# Recognition of DnaJ by a nanobody

A glutamine lay near the middle of the site, offering both its side-chain amide and its backbone to hydrogen-bonding partners. It belonged to DnaJ, a molecular chaperone from Gammaproteobacteria, and the binder facing it was a nanobody of 125 residues.

Target sequence: MTQAQQAACELLEISPEQLDRQTLTQAYRRKMADFHPDQYQQLPPAVRQLIEQRAQQLNQARNCLEEFLESA

Starting nanobody: QVQLQESGGGLVQAGGSLRLSCAASGRTDSIYTTGWFRKAPGKEREFVAAIIWRLEKIYYADSVKGRFAFSRDNAKNTVYLQMNSLKPEDTAVYYCVAMVRYYDSSGRILTEDYWGQGTQVTVSS

Computed backbone of the complex, before any changes:
């Protein structure tokens, strides 16, 4: 497991030993629930931008671990 | 449902300090953001400060940064706004807000905002 793959597990709060397609999907859905920009419309634009960046980081982490699981 | 009780407002001279409190009760586990807004006569309601609980990040409006400090006491479900170096321009009714997330019967996420009654802060020159 690469450093990028370990970082993706940390971001999604998945133990590498427990990583499979089901745990990945569940962790991603759980995390993404907190980072929908529509929940933060009353706050300054910088807050919405941070939320969008976090959502993109979660998308990238999911894609990284999906590729890892496909190659295993 | 969430109920908010604000306190701590009052009259103070410029340069002085006040500490606002906002105690939350009810379904507080659904709160994802807690914050402070203010409304002065003739102006639109203005963001002051907020915490995004899942990020553990506190944001301030530029006009109050360095003078106001947001803090929390999670055991009491209470947030505070320490307001220092107060200016006449800070005169407003200050509102606490709790932004709540819940799921409807079809599993979709819905949001709802709960506002306190407001507490008057008046800064005299």
């Amino acid at each position: 497991m690469t450093q990028a793959q370990q970082a993706a597990c940390e971001l999604l709060e998945i133990s590498p030993e427990q990583l499979d397609r089901q745990t990945l999907t569940q962790a991603y859905r759980r995390k993404m629930a907190d980072f929908h920009p529509d929940q933060y419309q009353q706050l300054p634009p910088a807050v919405r931008q941070l939320i969008e960046q976090r959502a993109q980081q979660l998308n990238q982490a999911r894609n990284c671990l999906e590729e890892f699981l496909e190659s295993a | 449902q969430v109920q908010l009780q604000e306190s701590g407002g009052g009259l103070v001279q410029a340069g002085g300090s006040l500490r606002l409190s906002c105690a939350a009760s009810g379904r507080t586990d659904s709160i994802y953001t807690t914050g402070w807004f203010r409304k002065a006569p003739g102006k639109e309601r203005e963001f002051v400060a907020a915490i995004i609980w899942r990020l553990e990040k506190i944001y301030y409006a530029d006009s109050v940064k360095g003078r106001f400090a947001f803090s929390r006491d999670n055991a009491k479900n209470t947030v505070y706004l320490q307001m220092n170096s107060l200016k006449p321009e800070d005169t407003a009714v200050y509102y606490c807000v709790a932004m709540v997330r819940y799921y409807d019967s079809s599993g979709r996420i819905l949001t709802e905002d709960y506002w306190g009654q407001g507490t008057q802060v008046t800064v005299s020159s």

Every structure and binding outcome described here came from prediction, and nothing was measured. Residues are numbered sequentially along each chain, without an antibody numbering scheme.

The glutamine was the target's Gln39. To one side lay the target's charged Arg29, Lys31 and Asp34, and to the other a largely nonpolar surface formed by Phe35, Tyr40, Leu43, Pro44, Val47 and Leu50. The nanobody met this site with its three binding loops, CDR1, CDR2 and CDR3, and with part of its framework. Each step edited the running best, initially the starting design, and was compared with it.

## Step 1: Y32S, R101Y and D113E

The binder's Tyr32, in CDR1, rested against the target's Gln39 and Tyr40 and hydrogen-bonded to the Gln39 backbone. In CDR3, Arg101 formed a salt bridge with the target's Asp34 and a hydrogen bond with Gln39, while Asp113 bonded to the target's Gln42.

Together, Y32S, R101Y and D113E yielded a binder predicted to be much looser. No reliable arrangement of the complex emerged. Several polar links had been disturbed at once, so no single edit could be blamed.

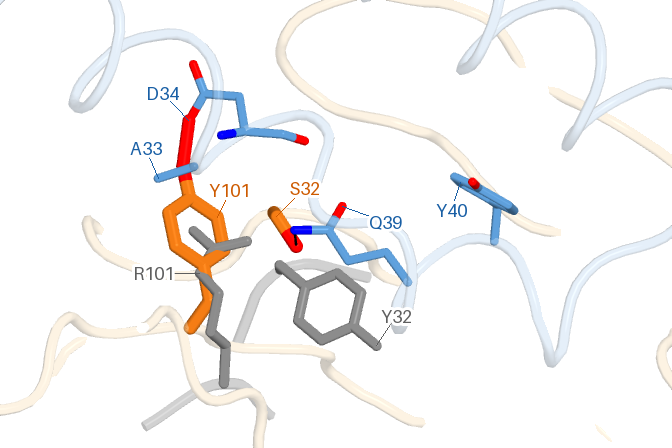
R101Y and Y32S near the target's Ala33, Asp34, Gln39 and Tyr40, with old side chains in gray, new ones in orange and target residues in blue. Throughout, dashed lines are the polar contacts of just the one model drawn; only those that persist from model to model count as bonds in the text.

## Step 2: Y59H, T111F and D113E

The binder's Tyr59, in CDR2, covered the target's Val47 and Leu50. In CDR3, Thr111 touched the target's Gln39, and Asp113 bonded to Gln42.

Predicted affinity declined from the running best, and the variant could not be placed with confidence. Histidine may have suited the nonpolar patch less well, or phenylalanine may have crowded Gln39, but the effects were not separable.

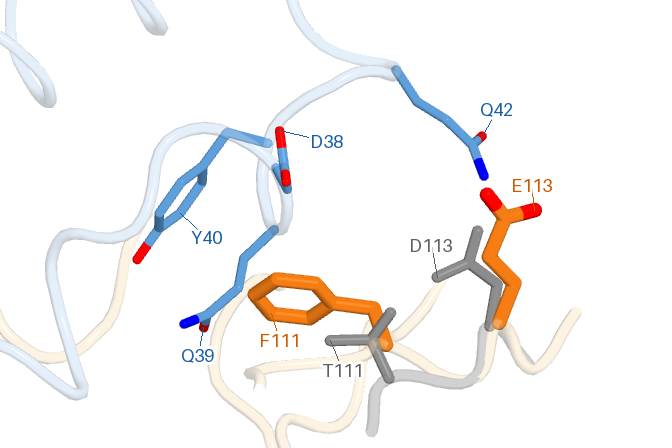
T111F and D113E, overlaid on the earlier pose, with the target's Asp38, Gln39, Tyr40 and Gln42.

## Step 3: L55P

The binder's Leu55, in CDR2, lay against the target's Phe35, Leu50 and Arg54.

In comparison to the running best, the binder carrying L55P showed a large loss of predicted affinity. Its position on the target became uncertain. Proline has less reach than leucine and restricts the backbone, so it probably filled this nonpolar spot poorly and may also have distorted the loop.

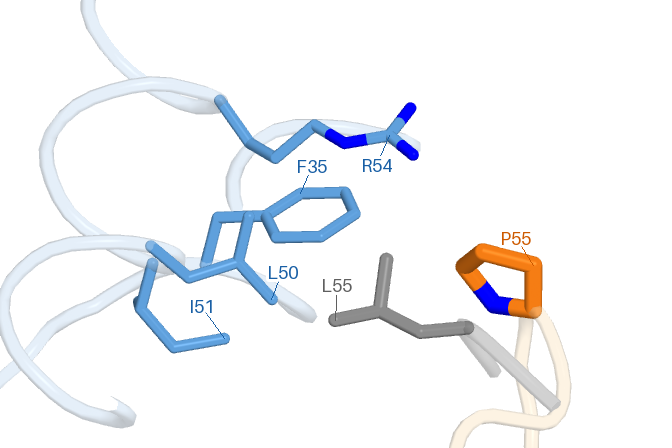
L55P, overlaid on the earlier pose, with the target's Phe35, Leu50, Ile51 and Arg54.

## Step 4: T33S, Y103R and I109D

The binder's Thr33, in CDR1, only grazed the target's Tyr40 and Leu43. In CDR3, Tyr103 brushed the target's Ala33, and Ile109 sat against it.

The three edits yielded a looser binder in the prediction, with no dependable pose. Placing charges beside an alanine that could not pair with them may have been costly, although none of these edits was tested alone.

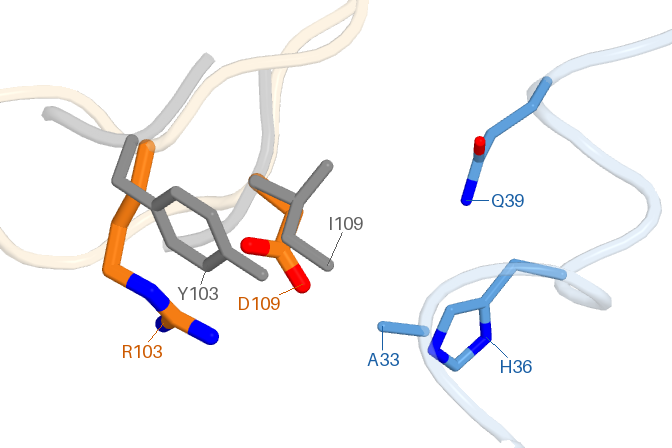
I109D and Y103R, overlaid on the earlier pose, with the target's Ala33, His36 and Gln39.

## Step 5: R101A

The binder's Arg101 linked CDR3 to the target's Asp34 and Gln39.

Computed affinity for R101A fell below that of the running best, and the docking was left unresolved. Alanine can form neither a salt bridge nor a side-chain hydrogen bond, and in this background nothing appeared to compensate.

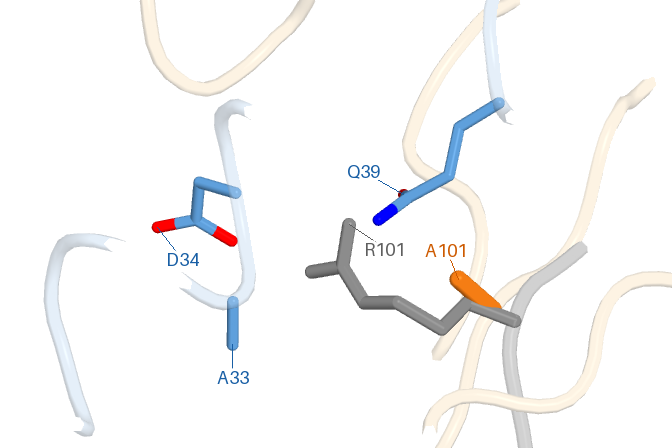
R101A, overlaid on the earlier pose, with the target's Ala33, Asp34 and Gln39.

## Step 6: R54W, T111N and D113E

The binder's Arg54, in CDR2, formed a salt bridge with the target's Asp34 but also lay near the like charge of the target's Lys31. The binder's Thr111 and Asp113 met the target's Gln39 and Gln42, respectively.

Against the running best, this variant showed a large loss of modelled affinity and no trustworthy pose. Tryptophan may have been too bulky. D113E had also appeared in steps 1 and 2, but always with other edits, so its own effect remained unknown.

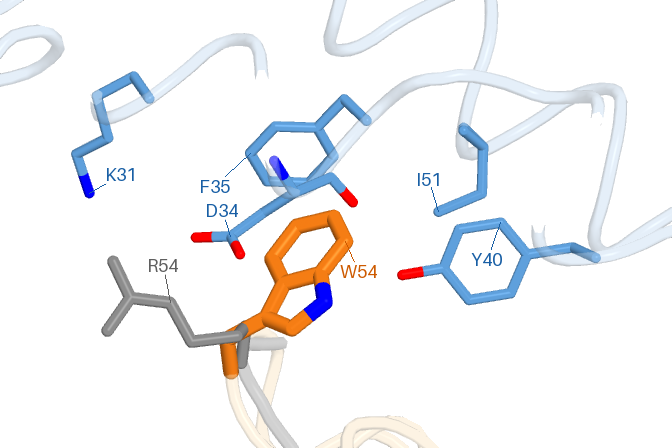
R54W, overlaid on the earlier pose, with the target's Lys31, Asp34, Phe35, Tyr40 and Ile51.

## Step 7: T33V

The binder's Thr33 made only glancing contact with the target's Tyr40 and Leu43.

T33V yielded a binder predicted to be tighter, and it became the running best. Val33 settled against both target residues. Valine has nearly the shape of threonine, with a methyl in place of the hydroxyl, so the gain probably came from matching a nonpolar surface without adding bulk.

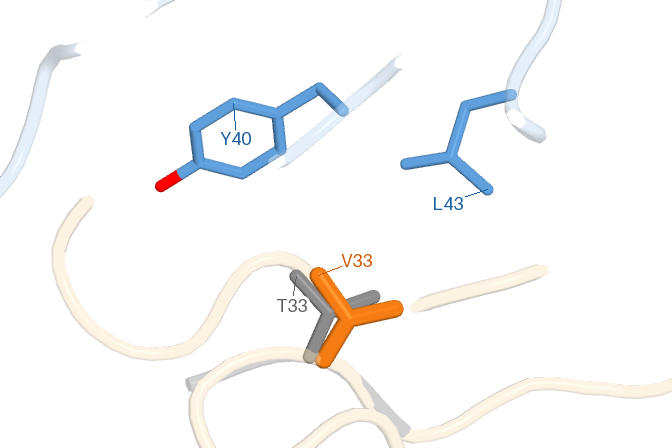
T33V with the target's Tyr40 and Leu43.

## Step 8: Y32R

The binder's Tyr32 lay against the target's Gln39 and Tyr40 and bonded to the Gln39 backbone.

The prediction for Y32R was a decline from the running best. Arg32 gave up those contacts for a salt bridge with the target's Asp34, and the binder's Met99 lost touch with the target's Gln42. The binder's Arg54 and Arg101 were already directed at Asp34, so a further arginine may have crowded positive charge around it.

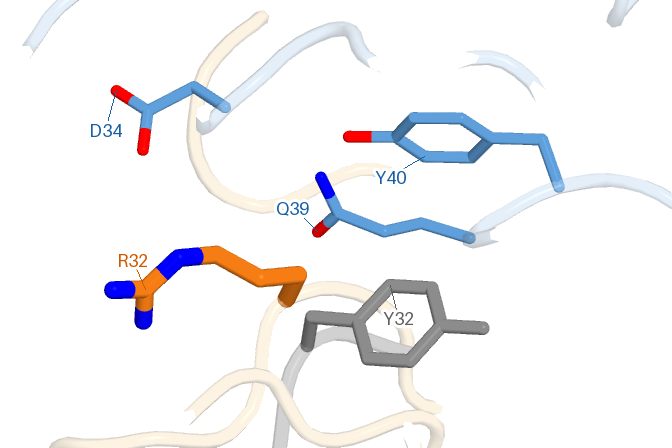
Y32R with the target's Asp34, Gln39 and Tyr40.

## Step 9: R54A

The binder's Arg54 still paired with the target's Asp34 while lying close to the target's Lys31.

Compared with the running best, the binder carrying R54A showed a gain in predicted affinity, and the edit was kept. Ala54 fitted against the target's Asp34 and Phe35. Relief from the repulsion with Lys31, together with the close fit of a small side chain, apparently outweighed the lost salt bridge.

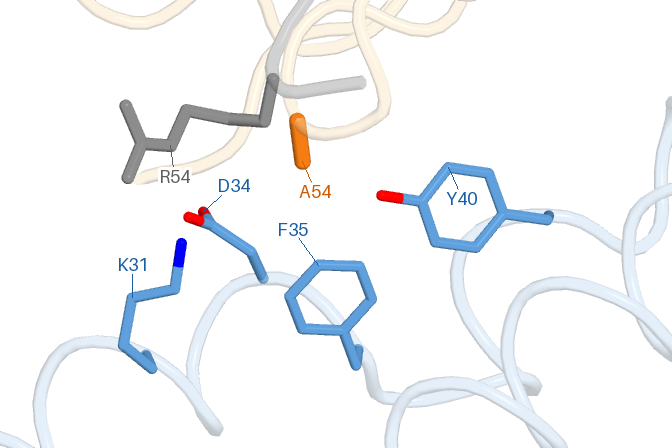
R54A with the target's Lys31, Asp34, Phe35 and Tyr40.

## Step 10: Y32R, R101A and T111S

The binder's Tyr32, Arg101 and Thr111 all touched the target's Gln39, and Arg101 also paired with Asp34.

These edits yielded a tighter binder in the model, and all three were carried forward. Arg32 formed a salt bridge with the target's Asp34 and bonded to the backbone of Ala33. Ala101 rested against Gln39, and Ser111 hydrogen-bonded to it. Elsewhere, the binder's Met99 gained contact with Gln39, and its Phe37 and Arg45 reached the target's Gln42.

Y32R and R101A had each lowered predicted affinity when tried alone. Together they plausibly handed Asp34 from one arginine to another while opening room around Gln39. The background had also changed, notably through R54A, so the credit could not be assigned precisely.

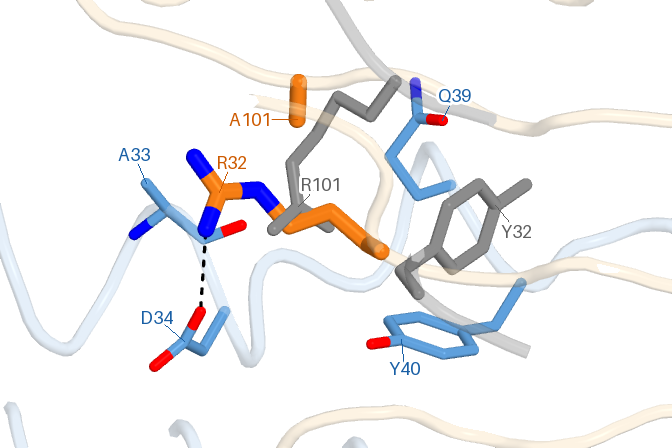
Y32R and R101A with the target's Ala33, Asp34, Gln39 and Tyr40.

## Step 11: G107E

The binder's Gly107, in CDR3, lay just within reach of the target's Arg29.

Modelled affinity for G107E declined from the running best, even though Glu107 touched Arg29 and formed a salt bridge with it. The contacts did not explain the loss. Glycine permits backbone angles that other residues resist, and the loop may have depended on that freedom.

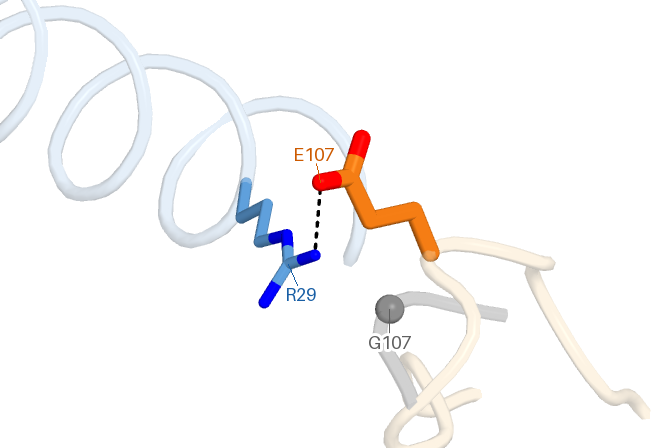
G107E with the target's Arg29.

## Step 12: Y103N

By this stage the binder's Tyr103 lay across the target's Arg29, Met32 and Ala33.

Relative to the running best, the binder carrying Y103N showed a loss of predicted affinity. Asn103 still touched Arg29 and bonded to its backbone, but it no longer covered Met32 or Ala33. The binder's Ile109 picked up Met32, yet neither new contact seemed to replace the broad face of the ring.

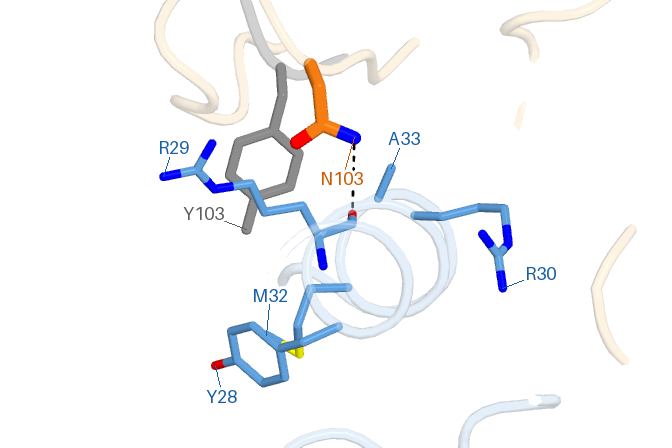
Y103N with the target's Tyr28, Arg29, Arg30, Met32 and Ala33.

## Step 13: G107K

The binder's Gly107, with no side chain, had only marginal contact with the target's Arg29.

G107K yielded a binder expected to be looser. Lys107 lay against Arg29, bringing like charges together. Repulsion may have contributed, but glutamate had also fared worse, so the loss of glycine was the simpler explanation for both results.

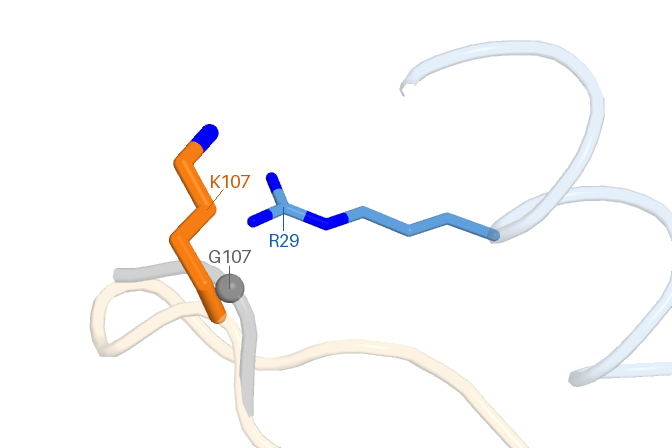
G107K with the target's Arg29.

## Step 14: S111T

The binder's Ser111 touched the target's Gln39 and hydrogen-bonded to it.

Restoring threonine improved predicted affinity over the running best, and the edit was kept. Thr111 stayed against Gln39 without the hydrogen bond, while the binder's Glu112 backbone and Asp113 each formed one to that glutamine. The branched side chain may have steadied CDR3 in a shape that favored these bonds. The gain in step 10 therefore seemed not to have required serine.

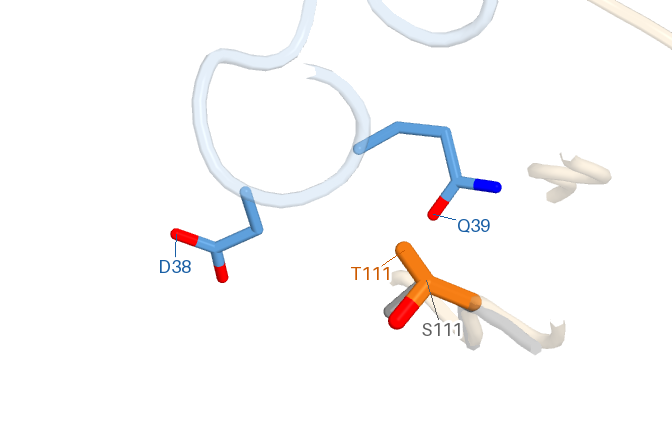
S111T with the target's Asp38 and Gln39.

## Step 15: L55N

The binder's Leu55 now lay against the target's Phe35 and Leu50.

In comparison to the running best, L55N brought a large loss of computed affinity, and no convincing pose remained. Asparagine is close to leucine in size, but its amide would probably have shed water without finding a partner on this nonpolar patch.

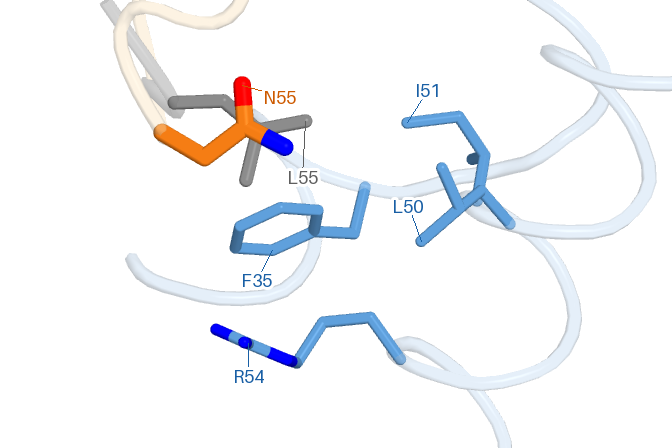
L55N with the target's Phe35, Leu50, Ile51 and Arg54.

## Step 16: L55I

The binder's Leu55 again started in contact with the target's Phe35 and Leu50.

L55I yielded a binder predicted to be about equivalent to the running best, and leucine was retained. Ile55 kept the contact with Phe35 but not with Leu50. Alongside the proline and asparagine results, this suggested that a sizeable aliphatic side chain against Phe35 mattered more than its exact branching.

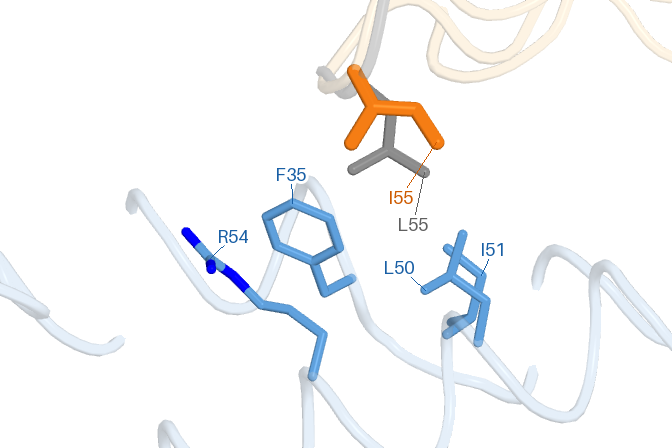
L55I with the target's Phe35, Leu50, Ile51 and Arg54.

## The final design

The best design overall was the one reached in step 14. It differed from the start by Y32R, T33V, R54A and R101A, had a confidently modelled interface, and was predicted to bind far better.

Final nanobody: QVQLQESGGGLVQAGGSLRLSCAASGRTDSIRVTGWFRKAPGKEREFVAAIIWALEKIYYADSVKGRFAFSRDNAKNTVYLQMNSLKPEDTAVYYCVAMVAYYDSSGRILTEDYWGQGTQVTVSS

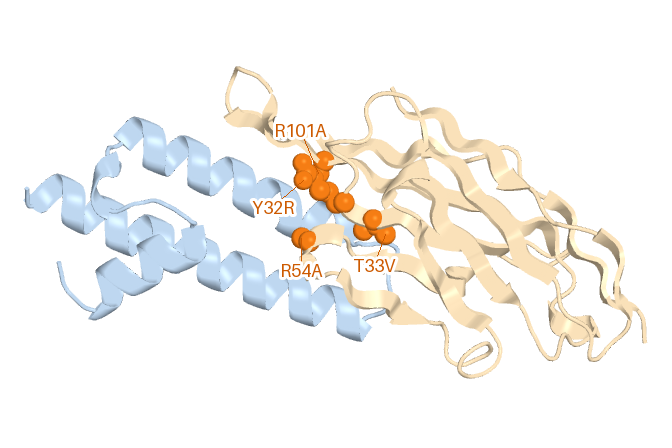
The whole final complex, with the target in pale blue, the binder in pale orange and the side chains that differ from the start as orange spheres.

## What the predictions favored

On the polar side, the predictions favored surrounding the target's Gln39 with hydrogen bonds from the binder's Asp113 and the backbones of Val100 and Glu112, with threonine preferred to serine at position 111. The target's Asp34 was best served by a single arginine at binder position 32, accompanied by alanines at 54 and 101.

On the nonpolar side, they favored valine at binder position 33 against the target's Tyr40 and Leu43, and leucine or isoleucine at 55 against Phe35. The binder's Tyr103 was preferred to asparagine as a cover for the target's Arg29, Met32 and Ala33. The binder's Phe47, Ile52, Tyr59 and Met99 completed the interface, though none was varied alone.

The predictions argued against proline or asparagine at binder position 55, either charge in place of Gly107, positive charge near the target's Lys31, and several arginines converging on Asp34. A new salt bridge or hydrogen bond was not enough by itself to raise predicted affinity, particularly where it came at the cost of an aromatic ring or a loop glycine.